User: The target is a fungal lipase-like domain-containing protein from Tylenchina: MLLWNGGIKDAFFTSKNKNPNYEIWITGHSMGGALSSLMAGYLVQMGYASSSAVKLMTFGEPRNGHKDFANRFPSLVPWAYRVVHHNDYVPHSIPQELGYQHHRNEIWYNNTMAAGDPYIECDEPESMKCSNSVPADQWSILDHGGYFNKKTSCLKSASPLLL

The starting minibinder is: QLIMVITFLPSGKEYLGLYFDKKGNLINRKGKIVEVSPGKKPSEGSKKDIIEQLYNLIVYLENADDDDEDFYDFFRRLQ

Here is the predicted structure of the unmutated complex.
Amino acid sequence: MLLWNGGIKDAFFTSKNKNPNYEIWITGHSMGGALSSLMAGYLVQMGYASSSAVKLMTFGEPRNGHKDFANRFPSLVPWAYRVVHHNDYVPHSIPQELGYQHHRNEIWYNNTMAAGDPYIECDEPESMKCSNSVPADQWSILDHGGYFNKKTSCLKSASPLLL
Amino acid sequence: QLIMVITFLPSGKEYLGLYFDKKGNLINRKGKIVEVSPGKKPSEGSKKDIIEQLYNLIVYLENADDDDEDFYDFFRRLQ
Repeated sequence: MLLWNGGIKDAFFTSKNKNPNYEIWITGHSMGGALSSLMAGYLVQMGYASSSAVKLMTFGEPRNGHKDFANRFPSLVPWAYRVVHHNDYVPHSIPQELGYQHHRNEIWYNNTMAAGDPYIECDEPESMKCSNSVPADQWSILDHGGYFNKKTSCLKSASPLLL
Repeated sequence: QLIMVITFLPSGKEYLGLYFDKKGNLINRKGKIVEVSPGKKPSEGSKKDIIEQLYNLIVYLENADDDDEDFYDFFRRLQ
């Protein structure tokens, strides 16, 4: 992977060799969520971390892989959750008709997502009991922000996905 | 149990080597505490706590100074 060859590999192994018993948690929002899930799967597939040592938690993650990747993902990263705020458009932006499928599991805040709010957990990749049940005419780019009523954009440049 | 955290931001920034200590504080590789959310501290506990603390981390890092020594700009490495 291009990111891996760009120097992050050395930083990862320096930290891992110094702390071999650490759990590895990988997280990100929006496109960072897609990169997080790919990194988590890659680390385990290449044998750089055990599946039991990796935890993945993403927020507003777009579909980032084909059905084959999504089907294999639970064996690579069994502790993995995609968090979706209400009607966030971005998780649905790449249609399943193009052969893409979310990896499991989903945590859906079908509410305002205040701290402590309840959520629905779905262990099927595209469950109709979670955000896949939201009709396309209700998808909201505004809900791509406002996770826990906080913005992720700053006064610096923002991701195109957030604009 | 100590935890290494890898974070990917939508801005293209990424951070490697942030950790939760045994008290649930978020620390950098030098052991310096990086912002702790008011109220409930992070813990190796409920999934609900983990969700909220990881999102708080993301928000904190989106506002972090670009010259932080733990900062690693993912997009700059691609150019």

Where do they meet?

Model: The binder's first strand pairs with the target strand around Trp25 and Thr27. Its first helix covers a largely hydrophobic target surface including Met57, Phe59 and Phe148. All structures and binding effects here are computed, not measured.

User: How does a binder mutant with Glu52→Gln and Ile58→Leu fare?

Model: In the first helix, Glu52 touches target Ala115 and Phe148 and hydrogen-bonds to Gly116's backbone, while Ile58 meets target Thr27, Gly28, His29 and Phe59. The mutant scores about level with the start, which remains the current lead. Gln52 keeps only Phe148 and Leu58 loses His29, suggesting some tolerance at both positions.

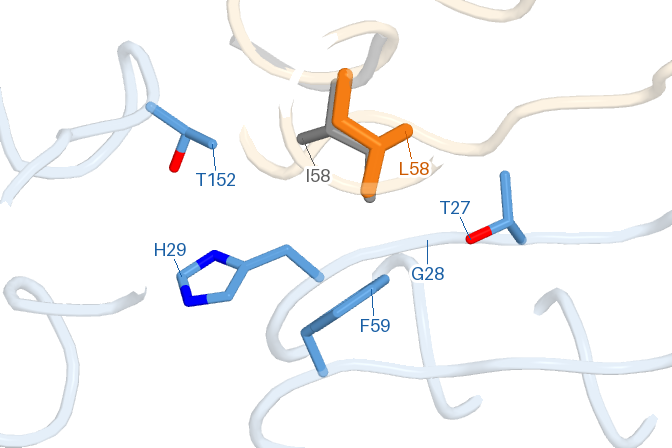
Ile58→Leu near target Thr27, His29 and Phe59, with the old side chain gray, the new orange and target residues blue. Throughout, dashed lines are the polar contacts of just the one model drawn; the text goes by what most predictions agree on, which may be fewer bonds.

User: What about Ile3→Leu and Lys48→Ile?

Model: Ile3, in the first strand, touches target Glu23 and Trp25. Lys48, in the first helix, lies against target Gly116 and Tyr119, hydrogen-bonding to the glycine's backbone. The pair is predicted to diminish binding. Leu3 keeps its partners, but Ile48 retains only Tyr119. Isoleucine may suit that target loop poorly, though neither change is isolated.

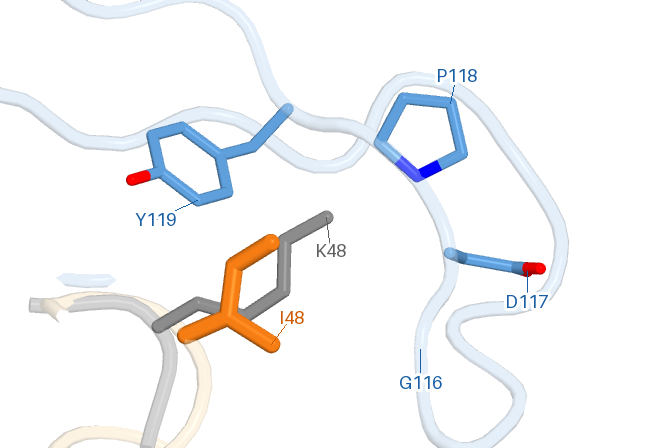
Lys48→Ile beside target Gly116 and Tyr119.

User: And Val5→Leu with Thr7→Ser?

Model: On the first strand, Val5 grazes target Trp25 and Thr27, and Thr7 rests on Thr27. Predicted binding is essentially unchanged. Leu5 reaches Trp25 while Ser7 nearly leaves Thr27, perhaps an even trade.

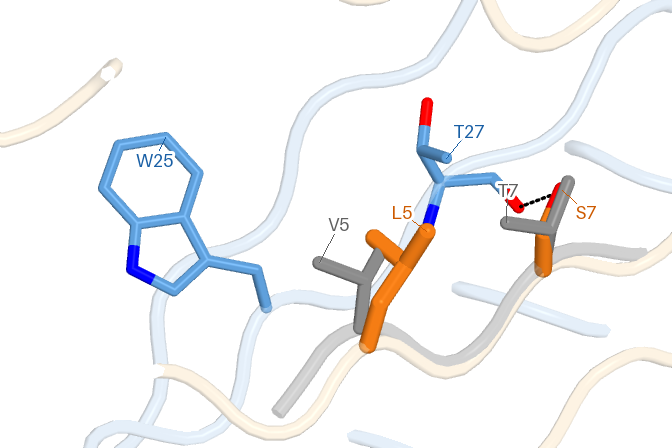
Val5→Leu and Thr7→Ser by target Trp25 and Thr27.

User: What if Ile3→Leu accompanies Ile58→Lys?

Model: Ile3 meets target Glu23 and Trp25, and Ile58 covers target Thr27 through His29, plus Phe59. This mutant is inferior by the score. Leu3 holds its contacts, while Lys58 loses Thr27 and Phe59. Partly burying a charge may be costly, but Leu3 could also contribute.

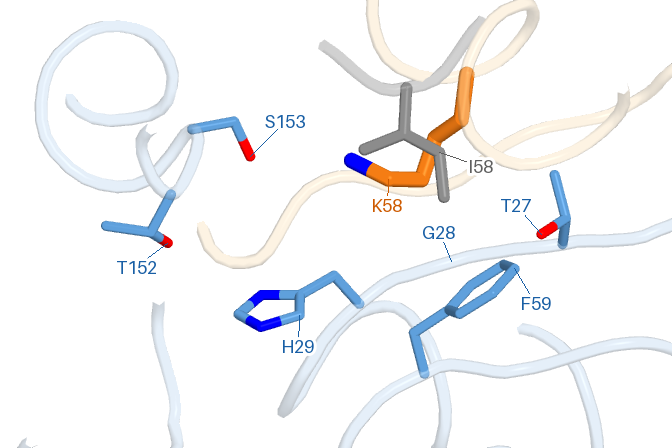
Ile58→Lys near target Thr27, His29 and Phe59.

User: How about Lys48→Phe and Leu78→Lys?

Model: Lys48 engages target Gly116 and Tyr119, whereas Leu78, in the second helix, has no consistent partner. The calculation shows no clear preference, so the start stays. Phe48 loses the hydrogen bond but touches both residues, which may be enough.

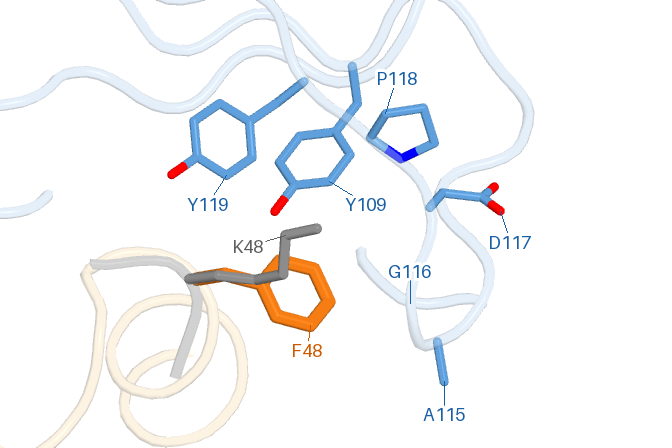
Lys48→Phe beside target Gly116 and Tyr119.

User: What do Met4→Pro and Arg77→Leu do?

Model: Met4, in the first strand, touches target Phe12, Tyr22 and Ile24 and pairs with the backbones of Glu23 and Trp25. Arg77, in the second helix, hydrogen-bonds to target Gly6's backbone. The changes are predicted to stabilize the complex greatly, making this the current lead.

Pro4 keeps Tyr22, Ile24 and the Trp25 bond. Leu77 meets target Leu2 and Leu3, and binder Val5 and Ile6 gain contacts along the target strand. Proline may stiffen the backbone while leucine buries hydrophobic surface, but their contributions cannot be separated.

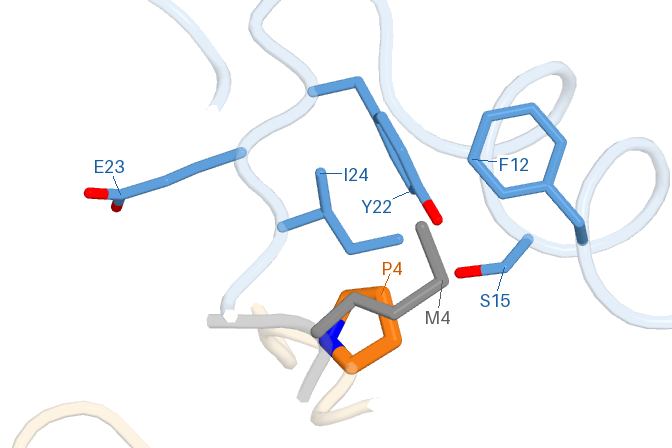
Met4→Pro among target Phe12, Tyr22 and Ile24.

User: And Leu16→Tyr with Glu62→Pro?

Model: Leu16, in a loop, nestles against target Ile8, Ala11 and Phe12, and Glu62, in the first helix, hydrogen-bonds to target Ser153. The mutant scores far below the current lead. Tyr16 shifts to target Ala11 and Ser15, and Pro62 touches Ser153 without that bond. Tyrosine may fit the hydrophobic patch badly, or proline may strain the helix.

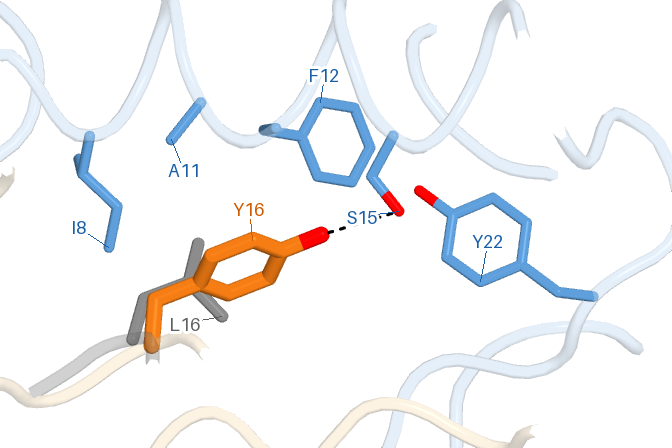
Leu16→Tyr near target Ile8, Ala11, Phe12 and Ser15.

User: What about Pro4→Ser and Ile51→Val?

Model: Pro4 contacts target Tyr22 and Ile24. Ile51, in the first helix, sits among target Met57, Phe59, Val83, Ile107, Tyr109, Tyr119 and Phe148. The pair is predicted to destabilize the complex greatly. Ser4 restores backbone pairing with target Glu23 but loses Ile24, and Val51 no longer reaches Ile107 or Tyr119. An underfilled pocket and a looser strand are both plausible causes.

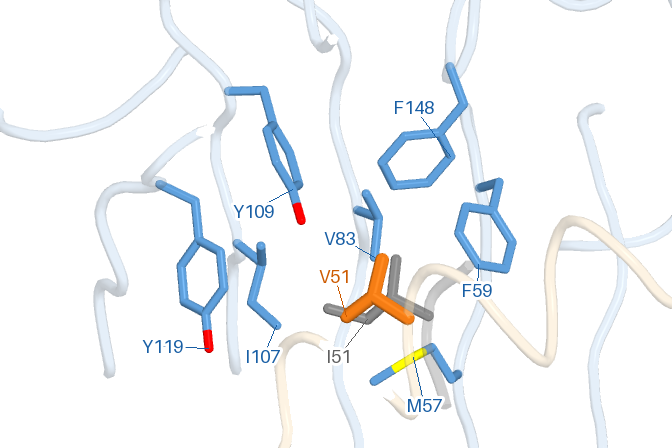
Ile51→Val among target Phe59, Ile107, Tyr119 and Phe148.

User: How do Gly45→Met and Lys48→Gln fare?

Model: Gly45, in a loop, makes no lasting contact, and Lys48 meets target Gly116 and Tyr119. This mutant is favored by the calculation and becomes the current lead. Gln48 keeps those contacts and adds hydrogen bonds to target Tyr109 and Asp117's backbone. Its amide can both donate and accept, which probably suits this site, although Met45, still without a partner, could act indirectly.

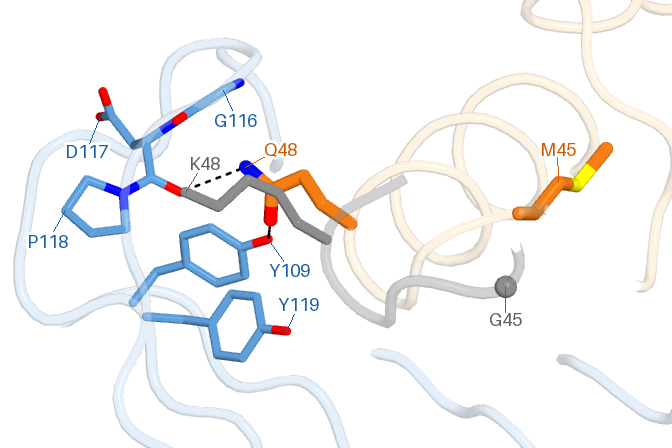
Lys48→Gln and Gly45→Met with target Tyr109, Gly116 and Asp117.

User: And Glu14→Val with Gln53→Phe?

Model: Glu14, in the second strand, only brushes target Ile8, and Gln53, in the first helix, has no regular partner. The changes are predicted to boost binding, and both enter the current lead. Val14 makes no stable contact, but Phe53 and binder Pro42 now meet target Trp25. Covering that aromatic ring more fully may explain the gain.

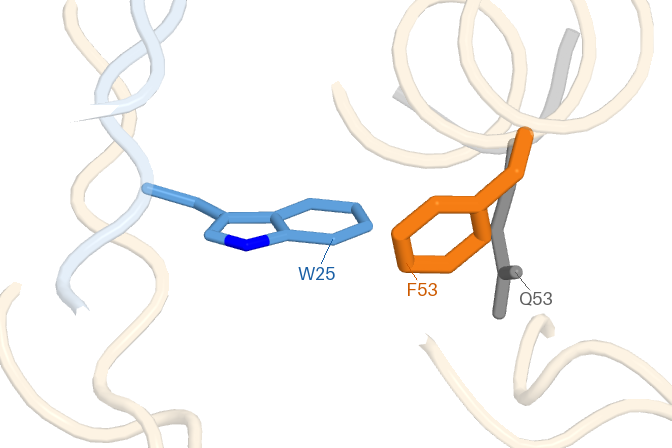
Gln53→Phe beside target Trp25.

User: What about Gln1→Glu and Tyr19→Trp?

Model: The terminal Gln1 touches target Tyr22, and Tyr19, in the third strand, hydrogen-bonds to target Ser15. The mutant roughly ties with the current lead. Neither new residue holds on to the target, suggesting that these contacts contribute little.

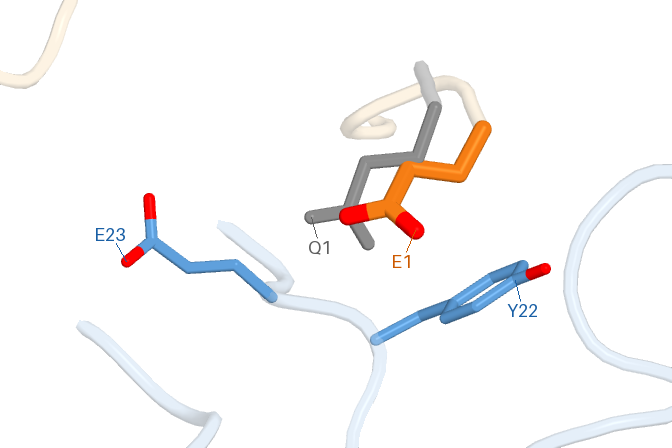
Gln1→Glu near target Tyr22 and Glu23.

User: And Ile58→Asn with Gln79→Met?

Model: Ile58 covers target Thr27 through His29 and Phe59, while the terminal Gln79 has no settled contact. Predicted stability hardly moves. Asn58 leaves Phe59 but hydrogen-bonds to Thr27 and His29's backbone, possibly in compensation. Met79 just skims target Leu2.

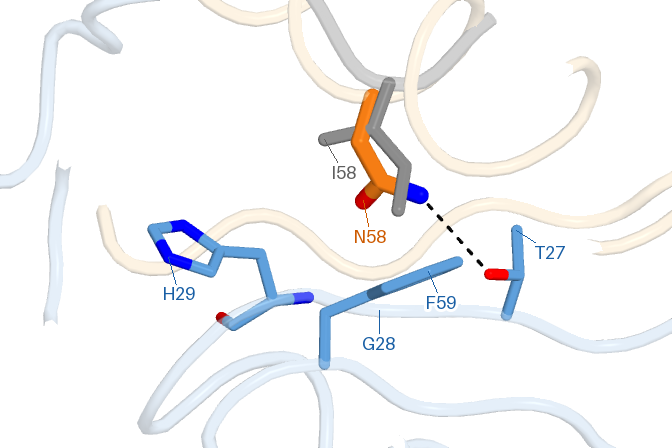
Ile58→Asn near target Thr27, His29 and Phe59.

User: What do Glu52→Trp and Arg76→Ile do?

Model: Glu52 meets target Ala115, Gly116 and Phe148, and Arg76, in the second helix, lacks a consistent partner. The mutant scores about the same. Trp52 loses the Gly116 bond but reaches target Lys150, and Ile76 finds target Leu2 and Leu35. The contacts do not explain why this brings no gain.

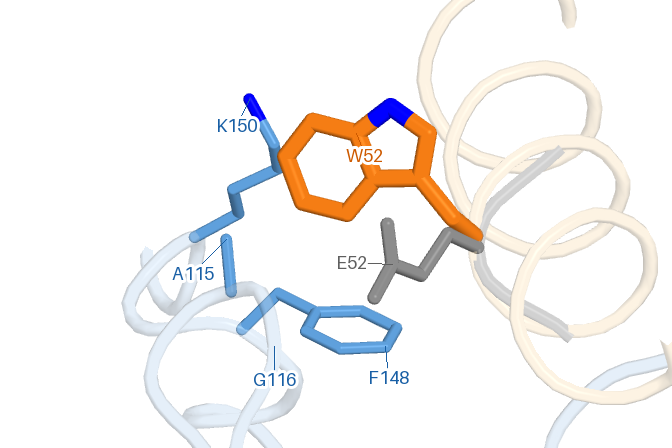
Glu52→Trp beside target Ala115, Phe148 and Lys150.

User: How about Glu52→Lys and Asn56→Leu?

Model: Glu52 has those same partners, and Asn56, a helical turn away, hydrogen-bonds to target Lys150. The calculation rates this about equal to the current lead. Lys52 keeps only target Phe148, and Leu56 leans on Lys150, so neither original hydrogen bond seems essential.

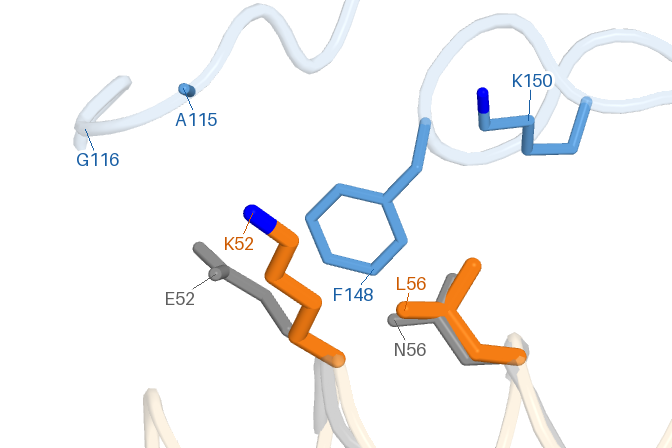
Glu52→Lys and Asn56→Leu by target Phe148 and Lys150.

User: And Ile3→Lys with Ile58→Asn?

Model: Ile3 touches target Glu23 and Trp25, and Ile58 spans target Thr27 through His29 and Phe59. Predicted binding stays about level. Lys3 keeps only Glu23, whose opposite charge may soften the loss of Trp25. Asn58 again hydrogen-bonds to Thr27 and His29.

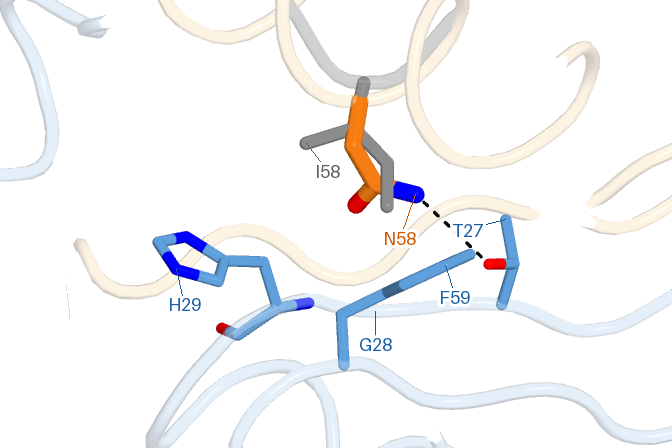
Ile58→Asn with target Thr27, Gly28, His29 and Phe59.

User: Which design ranks highest overall?

Model: The current lead, carrying Met4→Pro, Glu14→Val, Gly45→Met, Lys48→Gln, Gln53→Phe and Arg77→Leu, scores far above the start: QLIPVITFLPSGKVYLGLYFDKKGNLINRKGKIVEVSPGKKPSEMSKQDIIEFLYNLIVYLENADDDDEDFYDFFRLLQ

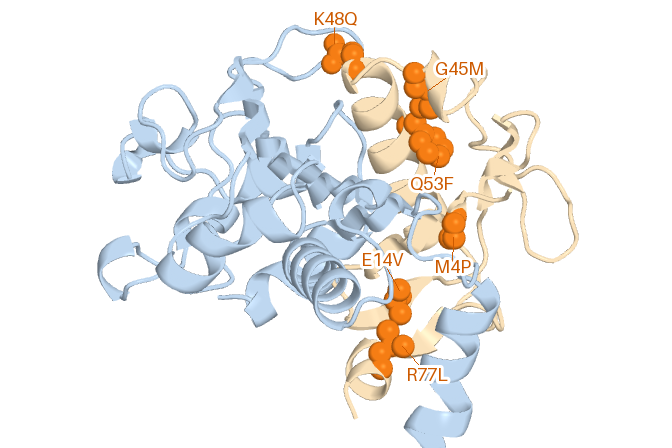
The final complex, target pale blue and binder pale orange, with side chains that differ from the start as orange spheres.

User: What does this target want from a binder?

Model: The predictions favor a strand paired with target Trp25 through His29, with binder Phe8 against target Leu35 and Met39. Alongside it, they favor a helix presenting Ile51, Leu54 and Tyr55 to the hydrophobic surface around target Phe59. The preferred binder also has proline at 4, a hydrogen-bonding amide at 48, an aromatic ring at 53 and leucine at 77, though each comes from a paired change. Binder position 52 tolerates varied chemistry, and 58 accepts isoleucine, leucine or asparagine.

The predictions disfavor serine at 4 with a smaller side chain at 51, tyrosine at 16 with proline at 62, and, less strongly, leucine at 3 with either isoleucine at 48 or lysine at 58.